The binder covers a patch of a MoaD/ThiS family protein from unclassified Deltaproteobacteria, made up of two strands, a neighboring helix and nearby loops. It is an antibody Fv, with a heavy chain (HC) and a light chain (LC). All structures and binding effects here come from computation rather than measurement.

The target, possibly one domain of the full protein: MKIKVKLFGELRRKIPDYRPDKGLEMDIPEGSKIADLLVLLGIPASPGATVIMEGRILPLEEKLSHGSLVNIFHVMFGG

The starting binder: VH: EVQLVQSGAEVKKPGASVKVSCKASGYLTPLYAMYWVRQAPGQGLEWIGEIYWYFRKANFNEKFKSRATLTVDTSTSTAYLELSSLRSEDTAVYYCARGSFSSYWGQGTLVTVSS VL: DIQMTQSPSSLSASVGDRVTITCKASQNIKNFLAWFQQKPGKAPKGLIRSASDLQSGVPSRFSGSGSGTDFTLTISSLQPEDFATYYCQQDDSSTPTFGQGTKVEIK

Structure prediction before any mutation:
């Protein structure tokens, strides 16, 4: 299935040639969860990846759907 | 630069099998499925199936499911299509393509099935 | 499977002409549509993805539009290197499908 991922902050450096205006169009197996996406992207779930879809923070067990737009943030720890 | 380089042309008899390779370079292989597509002489394009590199999951057009096998070798960045029980109507050029809208294509591999 | 129907099947045009090719899907595919160019003996080359997003290195005379079921590829000023067959592809369903192709020939 196809999804679109938008990366924010330092996470953008994980993807060569990342285009913030386009996001990252990618393929993932049907039935995949947000946790699977983070593994695929090489983003540790801890510390502090926050995933927002449709304006909601989602748990890592949430299933992805074809055509989903997934926003991924890295929580910065203040001093 | 995305490059998909396929193995050379093959001539097979009916009932045999063929295995076509596709070496991928210059792109984020784990983020995309590898599509396999064929084109019979003078005909349009037909999707055979896809495989996910990291998860090793394959999905097939039902027409091919019983005869097609898709595999990947992540250490060499190479995908493989194997098609068994070949018939004359399987004569076609077989392409690999990157799954995100088939945006990059291999050069094609002609497979000829004749008595 | 989602059927993709291209119109016309072929056309003849002169260098400098505006060329329009349409692609209709048998059901709503949102913007999950791509356009390809194929010259004889060559692999298809991606032109447009996501209905309207021009692929890197593709000349700006190529543009795509549409959403849902009706899509259009436009070549604003046809060049000698543009004589080829053009295909659309839907990539919305679990089995991607292609249009039958449109052959663009020199007049």
């Amino acid at each position: 299935m196809k999804i679109k991922v938008k990366l924010f902050g330092e996470l953008r450096r994980k993807i060569p040639d990342y285009r913030p205006d386009k996001g990252l169009e990618m393929d993932i197996p049907e039935g995949s969860k947000i946790a699977d996406l983070l593994v695929l992207l090489g983003i540790p779930a801890s510390p502090g990846a926050t995933v927002i879809m449709e304006g909601r923070i989602l748990p890592l067990e949430e299933k992805l759907s074809h055509g989903s737009l997934v926003n991924i943030f890295h929580v910065m720890f203040g001093g | 630069e995305v490059q998909l380089v396929q193995s050379g042309a093959e001539v097979k008899k009916p009932g045999a099998s063929v295995k076509v390779s596709c070496k991928a370079s210059g792109y984020l292989t784990p983020l995309y499925a590898m599509y396999w597509v064929r084109q019979a002489p003078g005909q349009g394009l037909e999707w055979i199936g896809e495989i996910y590199w990291y998860f090793r999951k394959a999905n097939f057009n039902e027409k091919f499911k019983s005869r097609a096998t898709l595999t990947v070798d992540t250490s060499t960045s190479t995908a493989y299509l194997e098609l068994s029980s070949l018939r004359s109507e399987d004569t076609a050029v077989y392409y690999c393509a990157r799954g995100s809208f088939s945006s990059y294509w291999g050069q094609g591999t002609l497979v000829t099935v004749s008595s | 499977d989602i059927q993709m129907t291209q119109s016309p099947s072929s056309l003849s045009a002169s260098v400098g002409d505006r060329v329009t090719i349409t692609c209709k899907a048998s059901q709503n595919i949102k913007n999950f549509l791509a356009w390809f160019q194929q010259k004889p003996g060559k692999a298809p080359k991606g032109l447009i993805r996501s209905a309207s997003d021009l692929q890197s290195g593709v000349p700006s005379r190529f543009s795509g539009s549409g959403s849902g079921t009706d899509f259009t590829l436009t070549i604003s000023s046809l060049q000698p290197e543009d004589f080829a067959t053009y295909y659309c592809q839907q990539d919305d369903s679990s089995t991607p499908t292609f249009g039958q192709g449109t052959k663009v020939e020199i007049k």

Numbering runs sequentially along each chain. Binder residues carry HC or LC, and unprefixed residues are the target's. Each trial modifies the baseline, the best design so far, and is compared with it.

## Trial 1: HC 52 and 101

Is binding gained or reduced with HC Y52N and HC F101I?

Prediction: Greatly reduced. In CDR-H2, HC Y52 lies along D27, I28 and P29 and hydrogen bonds to the backbone of M1 and I28. In CDR-H3, HC F101 rests on K2. The variant cannot be placed reliably, perhaps because smaller side chains cover less surface than these rings.

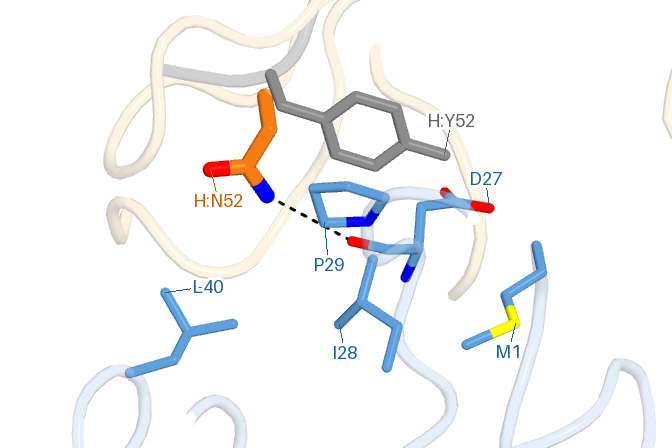
HC Y52N near M1, D27, I28 and P29, with the old side chain gray, the new one orange and target residues blue. Dashes in these pictures mark polar contacts in a single prediction; the text goes by what most predictions agree on, which may be fewer bonds.

## Trial 2: HC 101 and 102

Do HC F101W and HC S102E improve on the baseline?

Prediction: Yes, an improvement. Where phenylalanine meets only K2, tryptophan spans both strands, touching K2, I3, K4, E25 and M26. It also hydrogen bonds to the M26 backbone, which phenylalanine's ring cannot do. HC 102 has no lasting contact before or after, so tryptophan is the likelier contributor, though it is not tested alone. Both mutations carry forward.

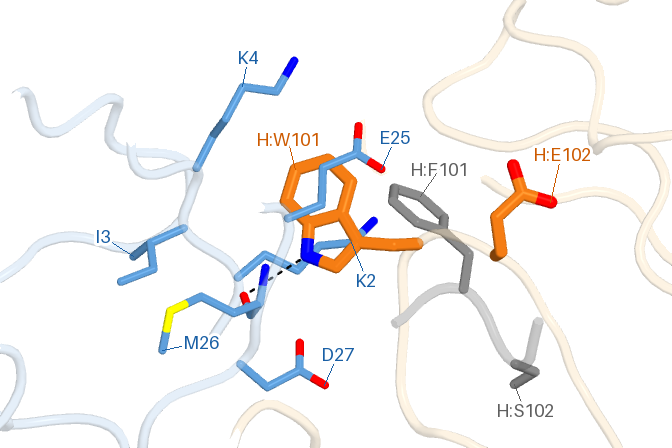
HC F101W and HC S102E, with target K2, I3, K4, E25 and M26.

## Trial 3: HC 33 and 100

Would a variant with HC A33Y and HC S100H be preferred?

Prediction: No, the baseline binds far better. HC A33, in CDR-H1, sits against D27 and hydrogen bonds to it through its backbone, while HC S100 touches K2. No dependable pose emerges for the variant. Rings may be too bulky this close to the strands.

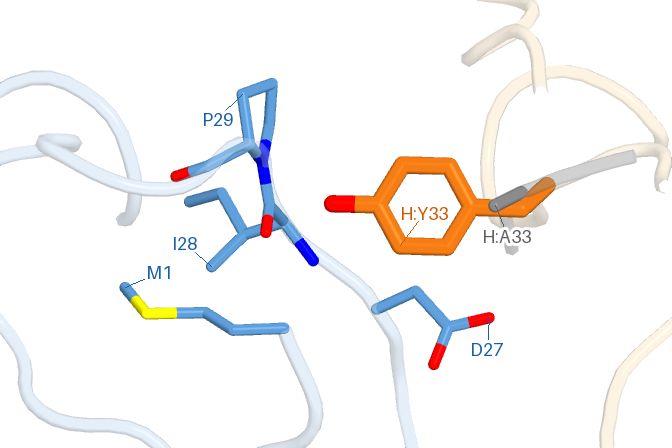
HC A33Y laid onto the baseline pose, near M1, D27, I28 and P29.

## Trial 4: HC 55, LC 91 and 92

What do HC F55D, LC D91N and LC D92E do to the strength of the complex?

Prediction: They weaken it sharply. HC F55 covers I28, P29, D36 and L40. In CDR-L3, LC D91 forms a salt bridge with K2, and LC D92 grazes H66. The variant's placement is uncertain, but asparagine cannot keep that charge pair, and aspartate seems ill suited to a largely hydrophobic patch beside acidic D36.

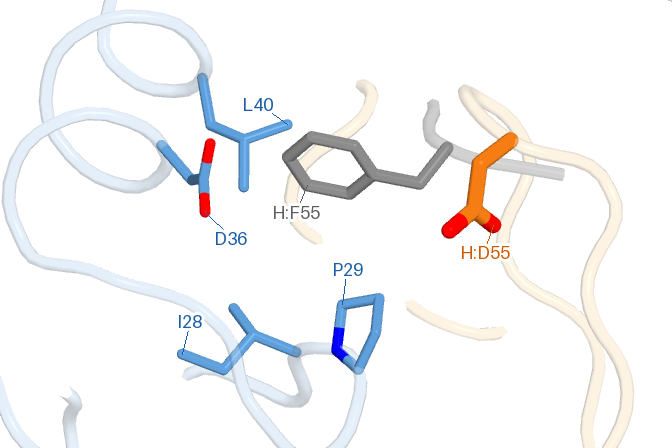
HC F55D beside I28, P29, D36 and L40.

## Trial 5: HC 33 and 99

Do HC A33K and HC G99R help or hurt?

Prediction: They hurt badly. Lysine trades alanine's backbone hydrogen bond to D27 for a salt bridge, and arginine finds no steady partner where glycine brushed D27. The binder shifts, and HC L31 loses L24, M26 and its backbone pairing with D27. The new charge pair apparently cannot make up for that lost fit.

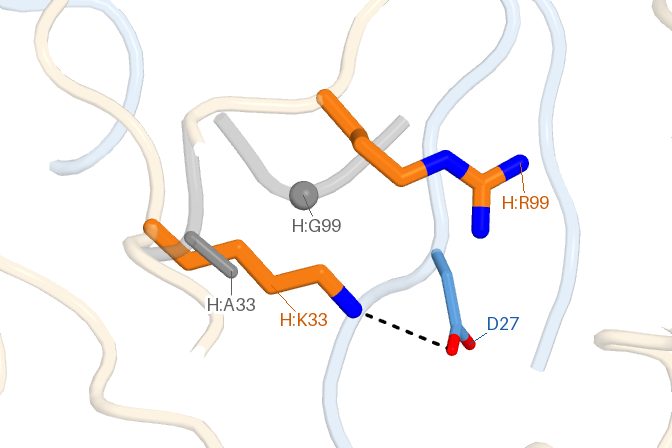
HC A33K and HC G99R near D27, with the old binder laid onto the new pose.

## Trial 6: HC 32 and 55

Does binding rise or fall with HC Y32H and HC F55Y?

Prediction: It falls steeply. HC Y32 leans on M26 and hydrogen bonds to the E25 backbone, and the shorter histidine may be unable to do both. At HC 55, tyrosine adds a hydroxyl to the ring over P29 and L40. Without a trustworthy pose, the two effects cannot be separated.

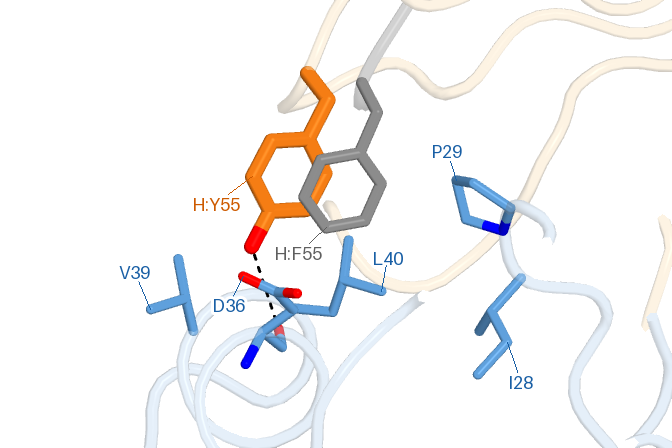
HC F55Y with I28, P29, D36, V39 and L40.

## Trial 7: HC 57 and LC 32

Are HC K57M and LC F32H a step up from the baseline?

Prediction: No, a large step backward. Methionine still touches P29 but loses lysine's hydrogen bond to the E30 backbone. In CDR-L1, phenylalanine reaches K2, H66 and G67, whereas the smaller, more polar histidine keeps only H66. Either loss could matter.

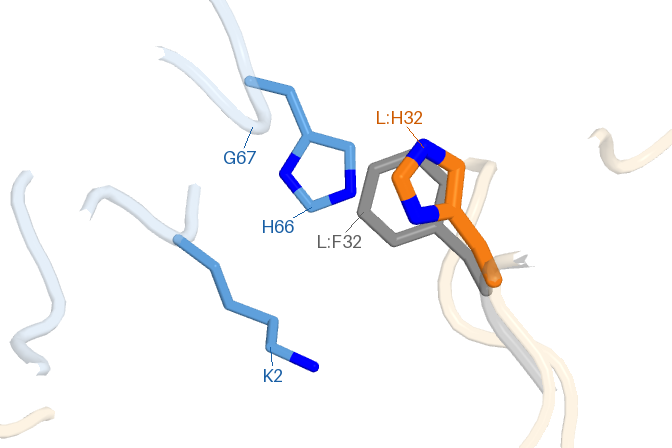
LC F32H near K2, H66 and G67.

## Trial 8: HC 55 and LC 94

Would HC F55I with LC S94H be preferred for engaging the target?

Prediction: No, the baseline is much better. Isoleucine is hydrophobic, but its branched shape may not replace a flat ring across P29 and L40. Histidine adds bulk where LC S94 only skims E30. The pose is too uncertain to show which matters.

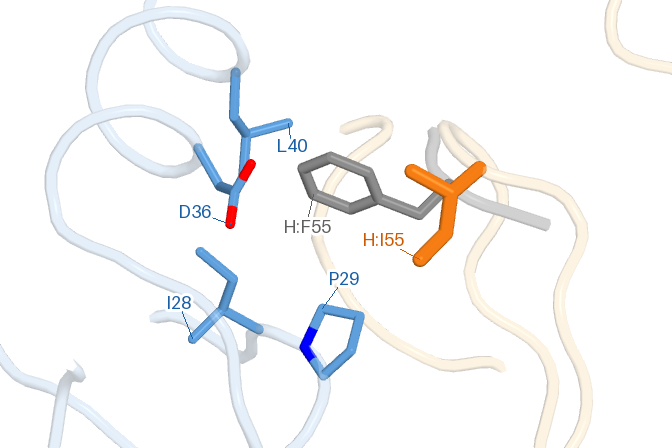
HC F55I laid onto the baseline pose, near I28, P29, D36 and L40.

## Trial 9: HC 33 and 54

How do HC A33S and HC Y54P affect the strength of the complex?

Prediction: They weaken it greatly. Serine keeps alanine's contacts and adds a hydrogen bond to D27. HC Y54 lies on the helix at V39 and L40, but proline reaches only L40. Nearby, HC Y52 loses its bond to I28 and HC F55 leaves L40, suggesting that proline's rigid backbone disturbs CDR-H2.

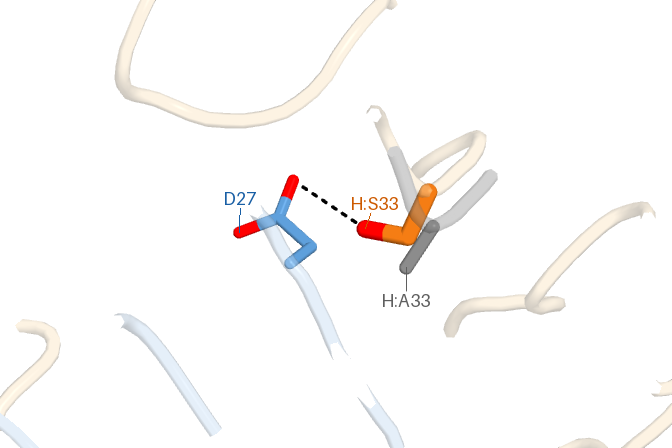
HC A33S next to D27.

## Trial 10: HC 33 and 103

Do HC A33S and HC S103D help or hurt?

Prediction: They help. Serine holds D27 much as alanine does, while HC Y32 gains contact with E25 and HC S100 gains a backbone hydrogen bond to D27. HC 103, previously without a steady contact, now puts a negative charge near E25. That would normally repel, so the mutated residues' own contacts do not explain the gain.

Both mutations join the baseline. Serine's presence here also points to proline as the likelier problem in trial 9.

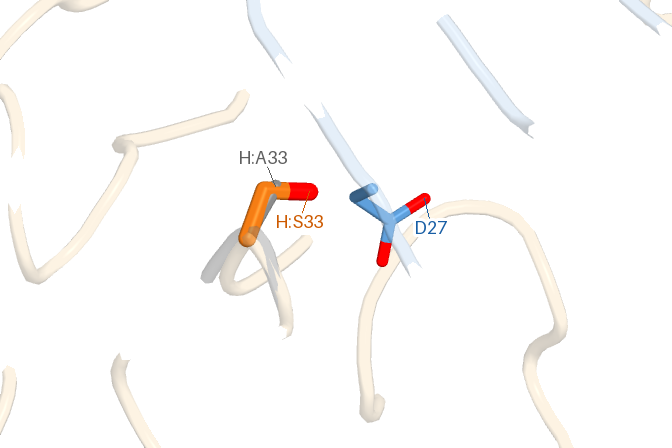
HC A33S and target D27.

## Trial 11: HC 30 and 55, LC 94

Is binding gained or reduced with HC P30H, HC F55Y and LC S94K?

Prediction: Gained. HC P30 scarcely reaches L40, whereas histidine settles against it and hydrogen bonds to its backbone, a plausible source of the gain. Tyrosine keeps phenylalanine's contacts with P29 and L40, though not I28, and lysine just brushes E30.

All three carry forward, with none tested alone. Tyrosine is evidently tolerated at HC 55, which shifts suspicion in trial 6 toward HC Y32H.

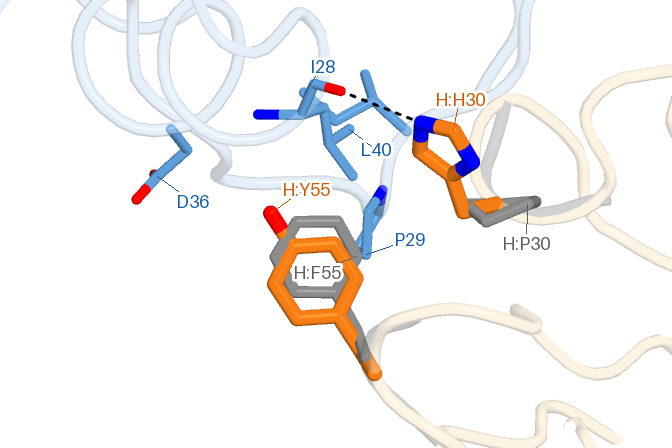
HC F55Y and HC P30H, with target I28, P29, D36 and L40.

## Trial 12: HC 31 and 101, LC 32

Do HC L31A, HC W101Y and LC F32Y improve on the baseline?

Prediction: No, they are a major setback. Alanine keeps the backbone pairing with D27 and the contact with M26, but lacks leucine's reach to L24 and L40. Tyrosine at HC 101 touches only E25, giving up K2, I3 and M26. LC Y32 loses G67, and HC H30 comes off L40. The interface thins in several places at once.

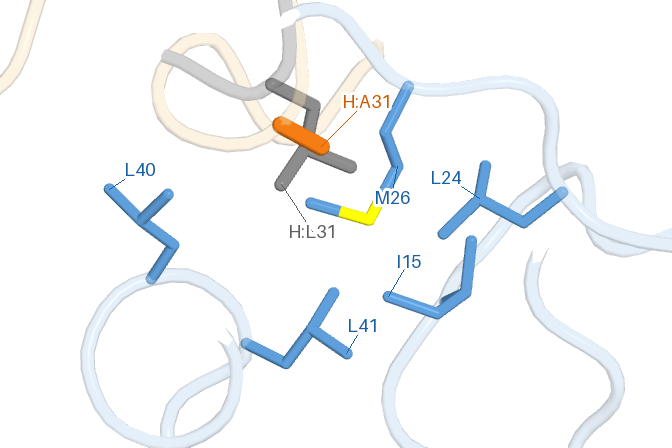
HC L31A with I15, L24, M26, L40 and L41.

## Trial 13: HC 99 and 101

Would a variant with HC G99Y and HC W101R be preferred?

Prediction: No, the baseline wins by a wide margin. Tyrosine engages K2 where glycine only grazed D27. Arginine forms a salt bridge with E25, but it sits near positively charged K4 and loses tryptophan's hold on K2, I3 and M26. With opposite charges side by side, this site seems better suited to a broad, neutral ring.

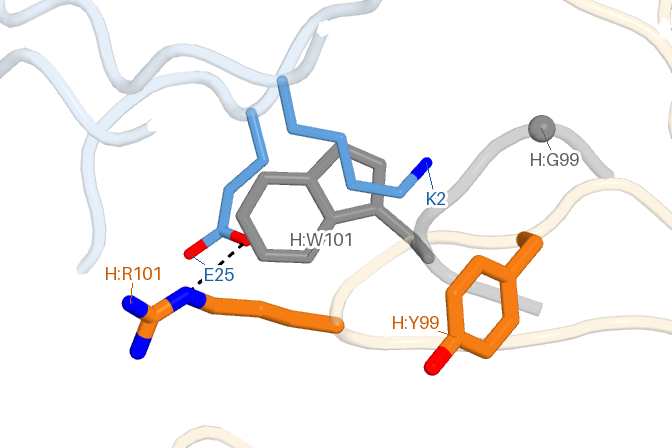
HC W101R and HC G99Y near K2 and E25, with the old binder laid onto the new pose.

## Trial 14: HC 54 and LC 94

What do HC Y54L and LC K94R do to the strength of the complex?

Prediction: They weaken it considerably. Leucine touches L40 as tyrosine does, and arginine turns a glancing contact with E30 into a salt bridge, so the local contacts do not explain the drop. Elsewhere HC S33 loses D27, which may be the greater cost.

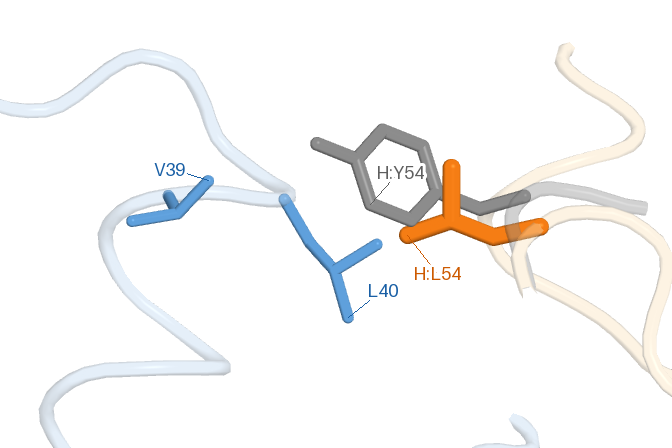
HC Y54L beside V39 and L40.

## Trial 15: HC 57 and 100

Do HC K57H and HC S100A help or hurt?

Prediction: They hurt. Histidine loses lysine's faint contacts with P29 and E30. Alanine still touches K2 and keeps a backbone hydrogen bond to D27, but loses serine's side-chain bond to D27 and the backbone bond to K2. Serine's small hydroxyl probably helps secure the loop here.

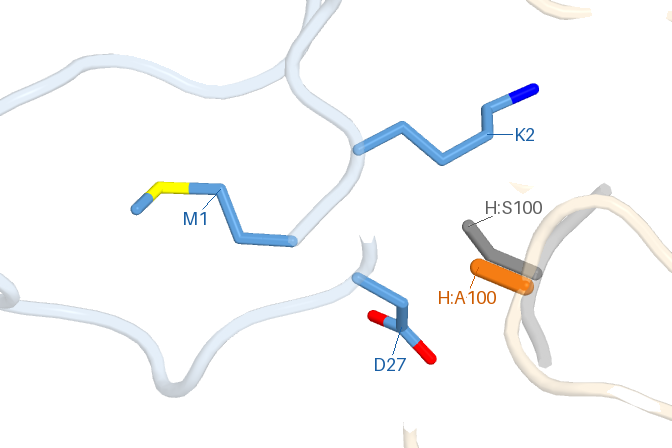
HC S100A with M1, K2 and D27.

## Trial 16: HC 33 and 100

Does binding rise or fall with HC S33P and HC S100T?

Prediction: It falls sharply. Proline has no backbone NH to donate and loses serine's hydrogen bond to D27. Threonine keeps only the backbone bond to K2. Other HC residues pick up D27, but HC L31 loses L24, M26 and its backbone pairing, echoing trial 5.

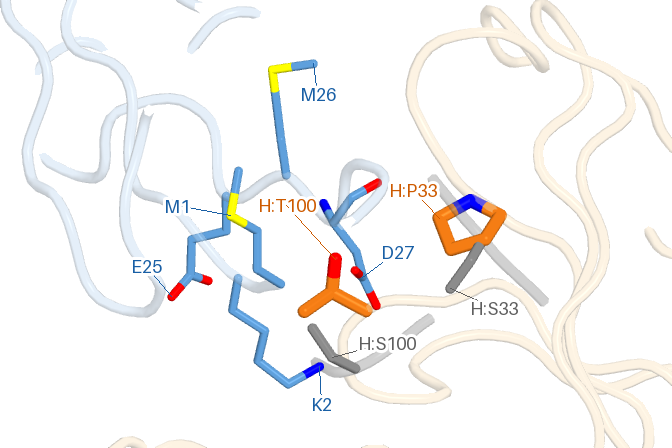
HC S100T and HC S33P, with target M1, K2, E25, M26 and D27.

## The overall best

The design from trial 11 is predicted to bind far better than the start, with a confidently modelled interface. It carries HC P30H, A33S, F55Y, F101W, S102E and S103D, plus LC S94K.

Its sequence: VH: EVQLVQSGAEVKKPGASVKVSCKASGYLTHLYSMYWVRQAPGQGLEWIGEIYWYYRKANFNEKFKSRATLTVDTSTSTAYLELSSLRSEDTAVYYCARGSWEDYWGQGTLVTVSS VL: DIQMTQSPSSLSASVGDRVTITCKASQNIKNFLAWFQQKPGKAPKGLIRSASDLQSGVPSRFSGSGSGTDFTLTISSLQPEDFATYYCQQDDSKTPTFGQGTKVEIK

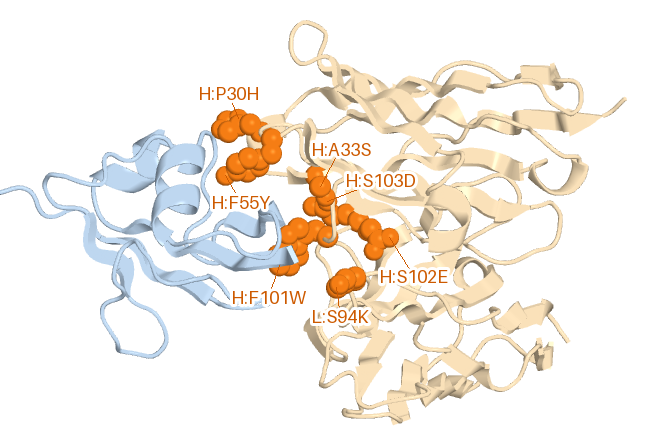
The final complex, with the target pale blue, the binder pale orange and side chains that differ from the start as orange spheres.

## What this target wants

The predictions favor a close fit along the strand from L24 to I28, centered on D27. Because mutations were tested in groups, the preferences at individual positions are inferences.

Around D27, the favored residues are small ones that preserve backbone hydrogen bonds: serine or alanine at HC 33, glycine at HC 99 and serine at HC 100. Leucine at HC 31 pairs with the strand while covering hydrophobic L24, M26 and L40.

Around that center, the models favor rings. Tryptophan at HC 101 bridges both strands, and tyrosines at HC 32 and 52 combine surface contact with bonds to the target's backbone. Toward the helix, L40 is met by histidine at HC 30, tyrosine at HC 54 and tyrosine or phenylalanine at HC 55. LC F32 covers the H66 loop, while LC D91 and LC R49 complement K2 and E25.

The predictions argue against bulk beside D27, proline at HC 33 or 54, and shrinking the large contact residues. They also discourage trading fit for charge pairs: the variants whose mutations add salt bridges to D27, E25 or E30 are all predicted to bind much more weakly.